Today's target is YabP, a sporulation protein from Eubacteriales, shown here as a sequence that may be one domain of the whole protein. Everything that follows, structures and outcomes alike, was computed by a structure prediction model; no assay measured any of it.

Target sequence: MPQDKLNQMISHHLILQNREKLSVSGVEDVENFDDREIVIVTSHGKLTVTGSGLHMGRLSLDEGELAIEGIVDTLEYSADHDRRGFLSRLFG

The site ran through two main stretches, D29 to E37 and G51 to D62, with E69 and D73 nearby. It was rich in acids, but it also offered two arginines, R36 and R58, and a greasy group made up of F33, M56, L59 and L61.

The binder was an antibody Fv, a VH paired with a VL, with each chain numbered sequentially.

Starting binder: VH: QVHLVQSGSELKKPGASVKVSCKASGYAFRFMQIKWVRQAPGQGLEWMGWIFARNGKPAYAQGFTGRFVFSLDTSVDTAFLEISSLKTEDTGIYYCATKEITPLSPGEVEFSDGKVWGRGTLVTVSS VL: QSVLTQPPSASGTPGQSVNISCSGSSSNIGRSSVYWYQQLPGTAPKLLIYRNDERPSGVPDRFSGSKSDTSASLAISGLRSEDEADYYCATYDHDTREDLFGGGTKLTVL

Predicted structure:
Amino acid sequence: MPQDKLNQMISHHLILQNREKLSVSGVEDVENFDDREIVIVTSHGKLTVTGSGLHMGRLSLDEGELAIEGIVDTLEYSADHDRRGFLSRLFG
Amino acid sequence: QVHLVQSGSELKKPGASVKVSCKASGYAFRFMQIKWVRQAPGQGLEWMGWIFARNGKPAYAQGFTGRFVFSLDTSVDTAFLEISSLKTEDTGIYYCATKEITPLSPGEVEFSDGKVWGRGTLVTVSS
Amino acid sequence: QSVLTQPPSASGTPGQSVNISCSGSSSNIGRSSVYWYQQLPGTAPKLLIYRNDERPSGVPDRFSGSKSDTSASLAISGLRSEDEADYYCATYDHDTREDLFGGGTKLTVL
């Protein structure tokens, strides 16, 4: 499958400047946030951002945009075979 | 600019239940993470956990996973703490708190580094 | 259960300086930002310091925070009688995924 067919549905982009500013598009929800970890539901999977001093700035669910500041250490997408939601309903 | 207004003092007997409310001002409630804090008489502050208003998912600190239930009513921008089977050791002041946010439009907020605290609800459990 | 250790009390005279310590571990202070709260008698806590050393608007600069390794410190210079309060450090523990408060320090002025 060409990747542009997937992107035609809902775009998702990350822009990371100097590992200190992260702009996220395609944001559908935010499940958890603190100064070490922010968990974001995106159109292309659940994204976990880890770092230090992390905090959110602007969040627009209408535009699907989130701004994050702080030092970013990792960006990790779930390898997602649990899209059925079973484990998230079980654990809360 | 965001304010948290808590319900008034409660006097209860052991075995009863209590429901403390925490009402947020404005339309920013659905972006809030409401944290609950207990302070027993003469004691320090103790995090109880939180509830994320956007999805209603609670998280409870260790020691608060039994008789303590966080909930919300988004139609009136209110979070609740319910304590069942009250014990005398549940006596204390219960605070709600959240990060300061600035609502920009119904679907858009700006988070800031401040904190907003309710004034606290005194719950007294006495026979 | 608190895993952040503060002295239970501290004291000073008007005009002096005082430091209040907060000892933690690599899973909390070593990895997460430290916050300080002031609780005046009969009131809700007030945020005094965030992200280790930053002050919210309206907090005077005689309050300052610092952090080194797994410990943090709140410094109060130019002590005033209105500084008499309980002071709590707070942070996030990455291993337990829980918020923490220190046990609190009662500051007496004079």

At the start, VH did most of the work. In CDR-H3, the backbones of G107, V109 and F111 hydrogen-bonded to the target's L61, L59 and G57, while E108 formed a salt bridge with R58. On VL, R51 reached H55 and R97 paired with E37. Each trial altered the best design so far, which I'll call the incumbent, and only a better-ranked variant replaced it.

## Trial 1: VH E108Y with VL H94K

When introduced into this binder, VH E108Y and VL H94K were predicted to impair binding to the target, so the incumbent stayed. In CDR-H3, E108 had paired with the target's R58 and rested against S60. In CDR-L3, H94 had only grazed R36. The variant had no reliable modelled placement, so its contacts can't be compared. Tyrosine's lack of a negative charge to offer R58 probably contributed.

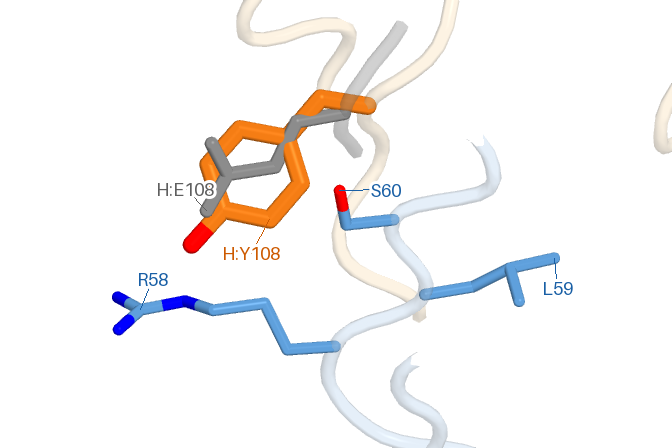
VH E108Y near target residues R58, L59 and S60, with the old side chain in gray, the new one in orange and the target in blue. Each close-up shows one of several predicted models, with close polar atoms joined by dashes; the text goes by what most predictions agree on, which may be fewer bonds.

## Trial 2: VH V109Y with VL H94Q

VH V109Y and VL H94Q in the binder, when compared with the incumbent, produced equivalent predicted binding, and neither was carried forward. Y109, in CDR-H3, kept the backbone hydrogen bond to L59. Q94, in CDR-L3, still made only slight contact, now with R36, G51 and S52. Elsewhere, VH R30 gained a salt bridge with D29, while VH Q33 lost its packing on F33 and VH E110 its packing on R58. That mixed ledger is at least compatible with a draw.

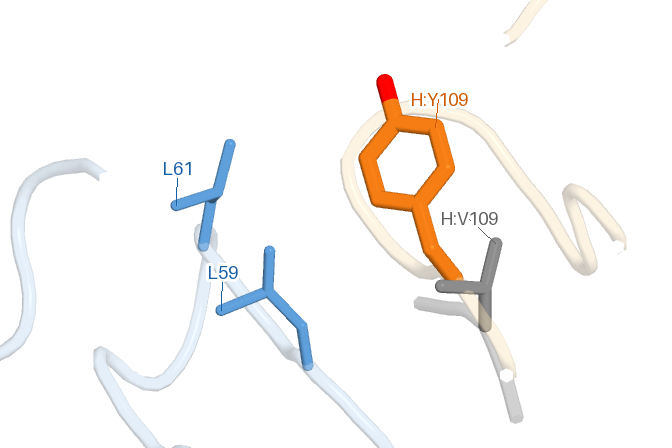
VH V109Y beside target residues L59 and L61.

## Trial 3: VH V109S with VL R31E

Here VH V109S and VL R31E were examined together. Predicted binding to the target was greatly diminished by them, and the incumbent stood. V109 had been joined to L59 through its backbone; R31, in CDR-L1, had no steady contact with the target. The model couldn't place this variant confidently, so the contacts don't tell us which mutation did the harm, or how.

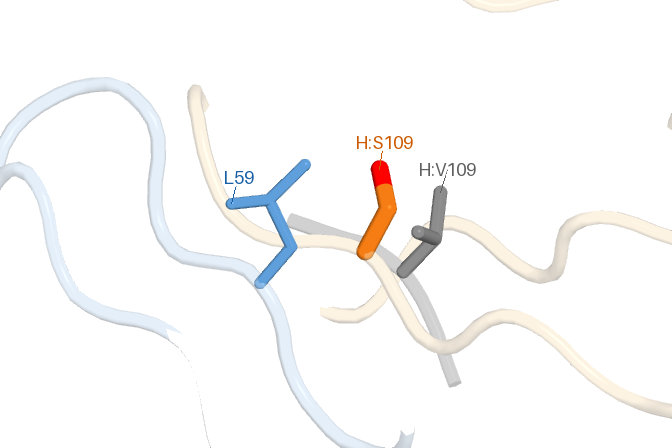
VH V109S beside target residue L59.

## Trial 4: VH Q33Y with VL R51S

VH Q33Y and VL R51S were predicted to render the binder far less potent at binding the target than the incumbent, which was kept. Q33, in CDR-H1, had lain against the target's F33. R51, in CDR-L2, had hydrogen-bonded to H55 and packed on it. No trustworthy placement came back for the variant. Serine is much shorter than arginine and uncharged, so losing the reach to H55 may have been part of the trouble.

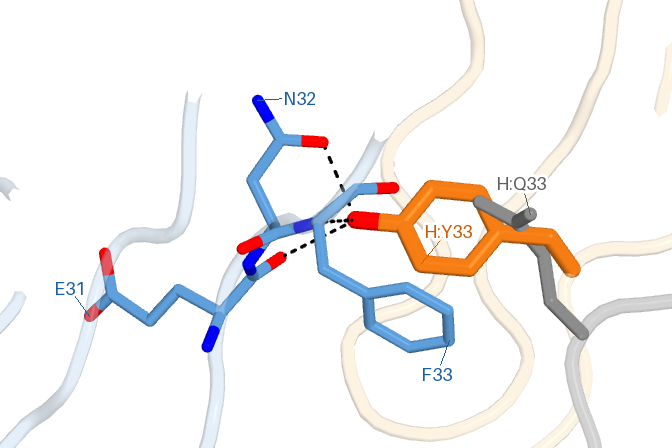
VH Q33Y near target residues E31, N32 and F33.

## Trial 5: VH K57N with VL R51T

The binder bearing VH K57N and VL R51T underperformed the incumbent in the prediction, and neither mutation was kept. K57, in CDR-H2, had merely brushed E31, and N57 had no steady contact. T51 lost R51's hold on H55, perhaps because threonine, too, is short and uncharged. The whole modelled pose shifted: VH N55 gained a hydrogen bond to D29, but VH Q33 and F52 both came away from F33.

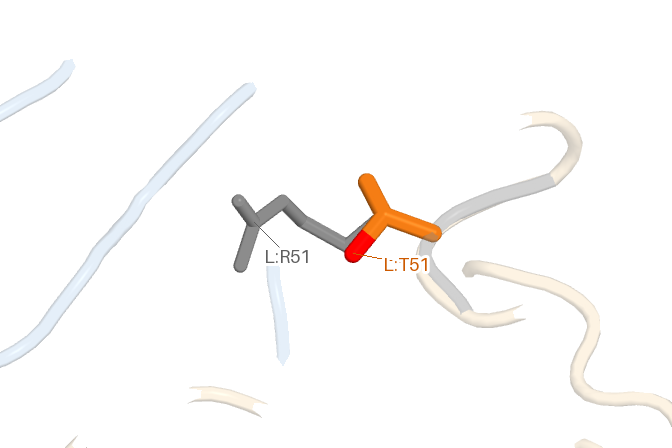
VL R51T, with the old binder laid onto the new pose and no target residue close enough to be drawn.

## Trial 6: VH F111L with VL S33G

When VH F111L and VL S33G were introduced into the incumbent, predicted binding to the target declined sharply, and the incumbent remained. F111, in CDR-H3, had packed on M56 and L59 while its backbone bonded to G57. S33, in CDR-L1, had made only passing contact with D35. The variant's pose was unreliable. Leucine is greasy but has no aromatic ring, which may be what this spot missed.

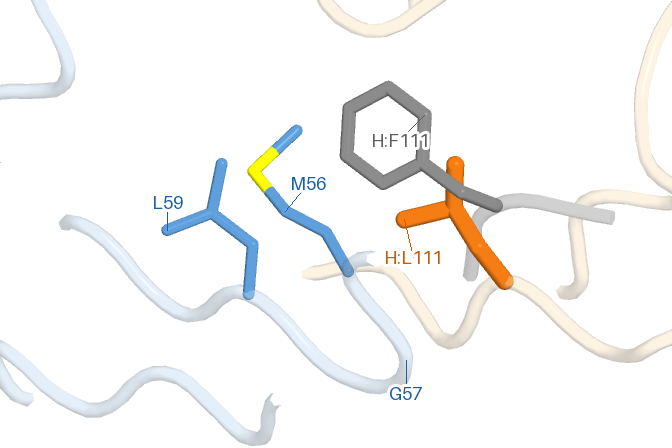
VH F111L near target residues M56, G57 and L59.

## Trial 7: VH E110V with VL H94Q

When introduced into this binder, VH E110V and VL H94Q were predicted to improve binding to the target. Both were carried forward in a new incumbent. E110, in CDR-H3, had packed on G57 and R58 without a salt bridge; V110 still packed on R58. Q94 lightly touched D35 and R36, where H94 had touched R36 alone. The contacts barely changed, so they don't explain the gain, and the pair can't be separated.

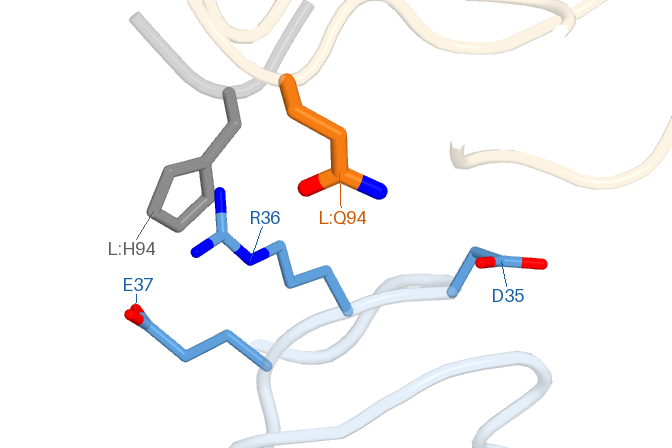
VL H94Q near target residues D35, R36 and E37.

## Trial 8: VH N55G with VH V109I

VH N55G and VH V109I in the binder, when compared with the incumbent, produced looser predicted binding, so neither was adopted. N55, in CDR-H2, had barely met E31, and G55 met nothing steadily. I109 kept the backbone bond to L59. Nearby, E108 gained a hydrogen bond to S60 but sat close to the like-charged D62, and V110 lost its packing on R58. Crowding from the larger isoleucine is possible, but not shown.

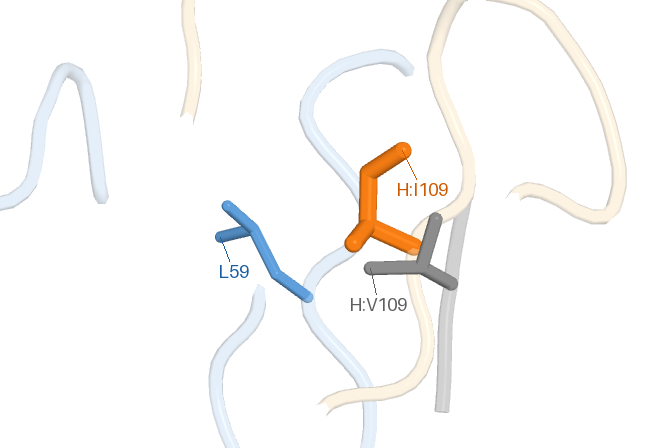
VH V109I beside target residue L59.

## Trial 9: VH G107E with VH F111N

Here VH G107E and VH F111N were examined. Predicted binding to the target was greatly diminished by them, leaving the incumbent in place. Both sit in CDR-H3, where G107's backbone had bonded to L61, and F111 had packed on M56 and L59 and bonded to G57 through its backbone. The model gave no dependable pose. As with leucine earlier, asparagine removed the aromatic ring at 111, a plausible cost.

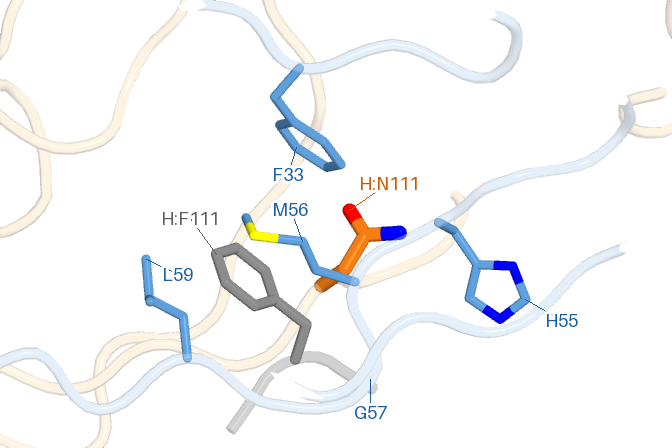
VH F111N near target residues F33, H55, M56, G57 and L59.

## Trial 10: VH F31W with VH G107N

VH F31W and VH G107N were predicted to render the binder more potent at binding the target than the incumbent. Both were carried forward. In CDR-H1, W31 packed on L59 and L61 just as F31 had. In CDR-H3, N107 kept the backbone bond to L61, and its side chain added packing on L61 and D62 and a hydrogen bond to D62. That new polar contact probably helped, though the two mutations were never tested apart.

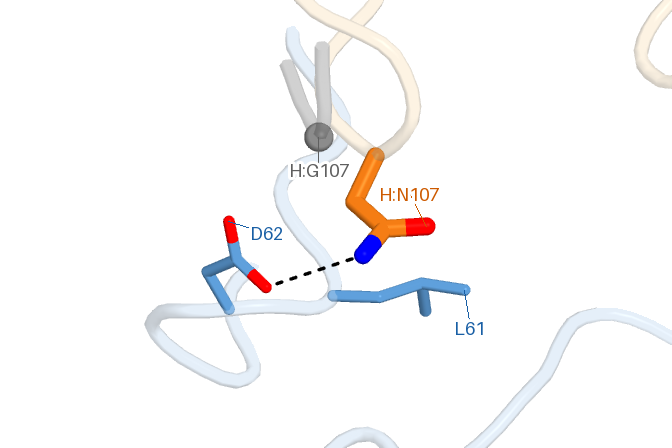
VH G107N near target residues L61 and D62.

## Trial 11: VH R54N with VH E108W

The binder bearing VH R54N and VH E108W underperformed the incumbent by a wide margin in the prediction, and the incumbent stayed. R54, in CDR-H2, had formed a salt bridge with D29, and E108 one with R58. Asparagine and tryptophan are both uncharged, so neither pairing could survive, a likely reason for the fall. No confident pose emerged to confirm it.

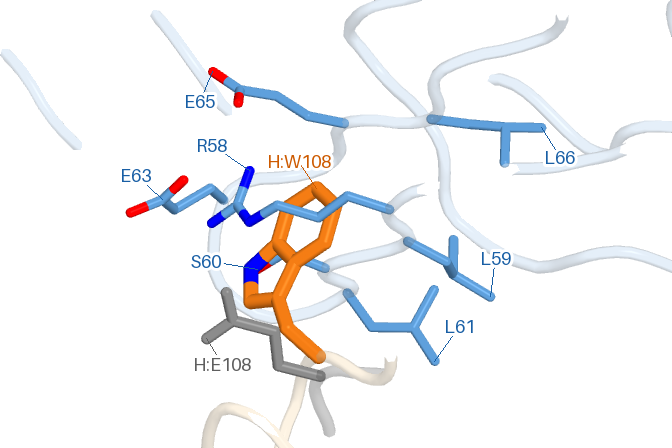
VH E108W, laid onto the earlier design's pose, near target residues R58, L59, S60, L61, E63, E65 and L66.

## Trial 12: VH V109K with VH D113N

When VH V109K and VH D113N were introduced into the incumbent, predicted binding to the target declined sharply, and neither was kept. K109 held the backbone bond to L59 but lost V109's packing there; a charged side chain suits a leucine poorly. N113, also in CDR-H3, did gain packing and a hydrogen bond with H55, and VL R51 gained a salt bridge with E69. Those additions didn't rescue the design.

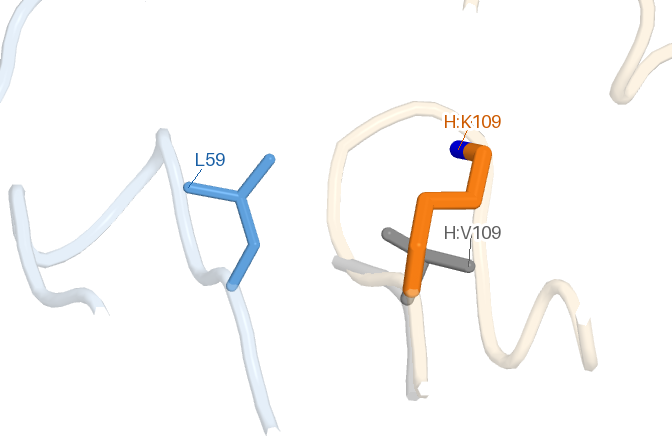
VH V109K beside target residue L59.

## Trial 13: VH N107D with VH V109I

When introduced into this binder, VH N107D and VH V109I were predicted to impair binding to the target, so the incumbent held its place. D107 kept the backbone bond to L61 but lost N107's hydrogen bond to D62. Two negative charges now sat close together, and their repulsion probably hurt. I109 kept its backbone bond to L59 but no longer packed on it.

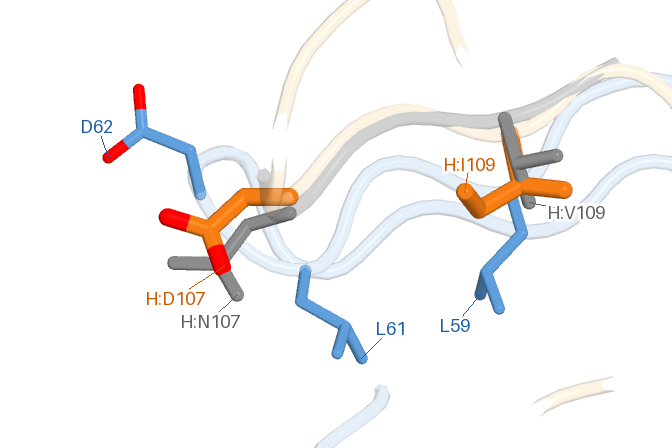
VH N107D and VH V109I near target residues L59, L61 and D62.

## Trial 14: VH Q33F with VH V109Y

VH Q33F and VH V109Y in the binder, when compared with the incumbent, produced far looser predicted binding, and both were dropped. By now Q33's side chain had a hydrogen bond to the backbone of the target's F33. The new phenylalanine packed on E31, N32 and F33, but it has no polar group to replace that bond, a likely cost. Y109 kept its backbone bond to L59 and lost the packing.

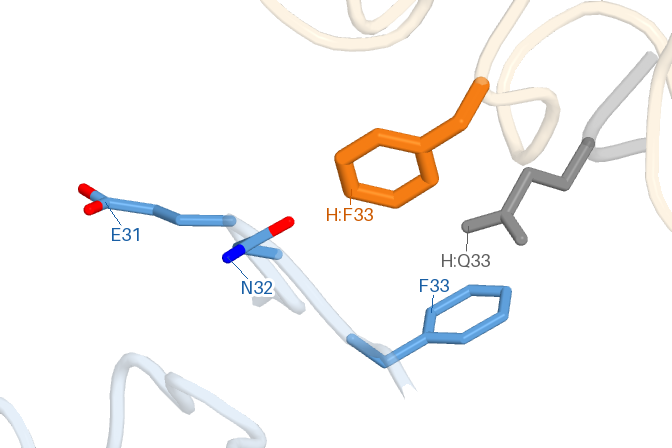
VH Q33F near target residues E31, N32 and F33.

## Trial 15: VH K57H with VH E108Y

Here VH K57H and VH E108Y were examined. Predicted binding to the target was greatly diminished by them, and the incumbent stayed. Position 57 had no steady contact before or after. Y108 packed on R58, L59 and S60, more surface than E108 had covered, yet the salt bridge with R58 was gone. The lost charge pairing probably outweighed the added packing.

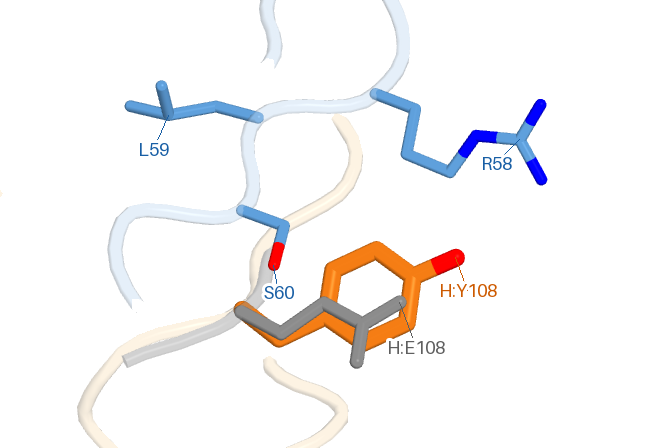
VH E108Y near target residues R58, L59 and S60.

## Trial 16: VL S32N with VL S33E

VL S32N and VL S33E were predicted to render the binder more potent at binding the target than the incumbent, and both were carried forward. In CDR-L1, S32 had barely met D35 and S33 nothing steadily. N32's side chain now hydrogen-bonded to the backbone of G53, and E33 packed on H55 and hydrogen-bonded to it. VL R31 and R51 also gained salt bridges with D73 and E69. The longer, polar side chains probably helped, though their shares are unknown.

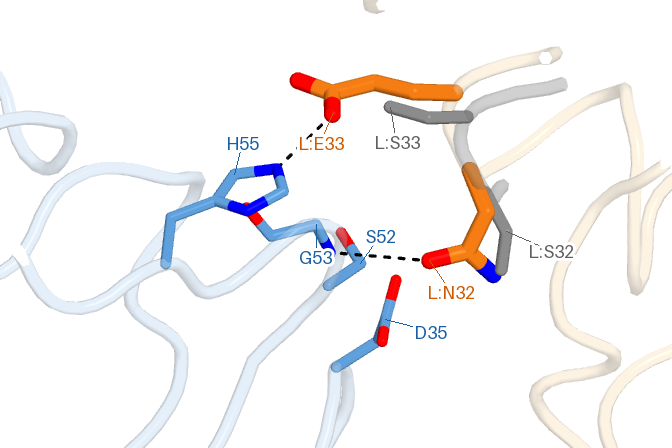
VL S32N and VL S33E near target residues D35, S52, G53 and H55.

## Trial 17: VH N107H with VL R97V

The binder bearing VH N107H and VL R97V underperformed the incumbent by a wide margin in the prediction, and neither was kept. H107 held the backbone bond to L61 and packed on D62, but lost the hydrogen bond to it. In CDR-L3, R97 had formed salt bridges with D34 and E37; V97 only skimmed R36. Valine carries no charge to pair with those acids, a likely contributor.

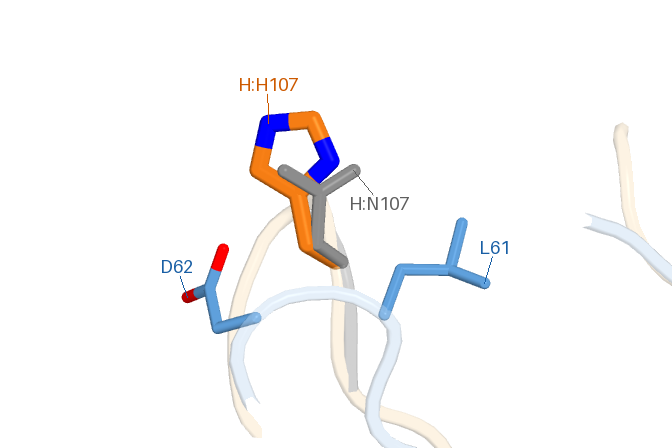
VH N107H near target residues L61 and D62.

## The final design

The best design overall was therefore the one from trial 16, predicted to bind far better than the start. It carried F31W, G107N and E110V in VH, and S32N, S33E and H94Q in VL.

Final binder: VH: QVHLVQSGSELKKPGASVKVSCKASGYAFRWMQIKWVRQAPGQGLEWMGWIFARNGKPAYAQGFTGRFVFSLDTSVDTAFLEISSLKTEDTGIYYCATKEITPLSPNEVVFSDGKVWGRGTLVTVSS VL: QSVLTQPPSASGTPGQSVNISCSGSSSNIGRNEVYWYQQLPGTAPKLLIYRNDERPSGVPDRFSGSKSDTSASLAISGLRSEDEADYYCATYDQDTREDLFGGGTKLTVL

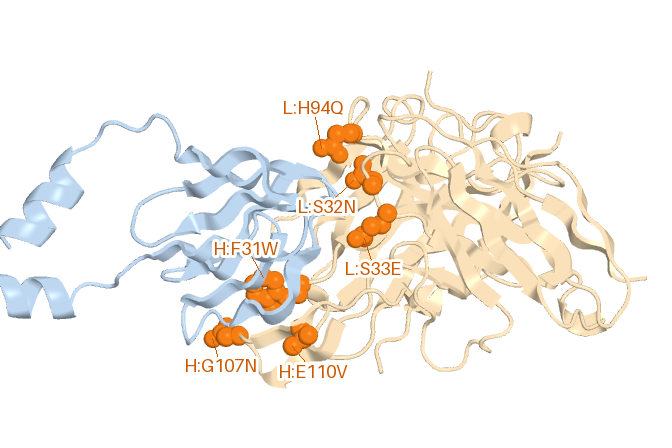
The whole final complex, with the target in pale blue, the binder in pale orange and the side chains that differ from the start as orange spheres.

## What this target wants from a binder

The predictions favored a CDR-H3 that ran along G57 to L61 with its backbone bonded to the target. Within it, position 108 favored a negative charge for R58: both uncharged aromatics tried there came out worse. Position 111 favored phenylalanine against M56 and L59, over leucine or asparagine. Position 109 was best left as valine, although tyrosine once came out even. Position 107 favored asparagine beside D62, and the acids and histidine tried there all sat in losing pairs.

In CDR-H1, tryptophan at 31 suited L59 and L61, and glutamine at 33 was favored over the aromatics. Around the acidic patches, the predictions favored keeping arginines: VH R54 for D29, and VL R97 for D34 and E37. VL R51 was also worth keeping, first for H55 and later for E69. Asparagine and glutamate at VL 32 and 33 added polar contacts with G53 and H55.

What to avoid, then, is acid beside D62, and the loss of a charge that already has a partner. Hold these lessons with some doubt, because every trial changed two residues at once.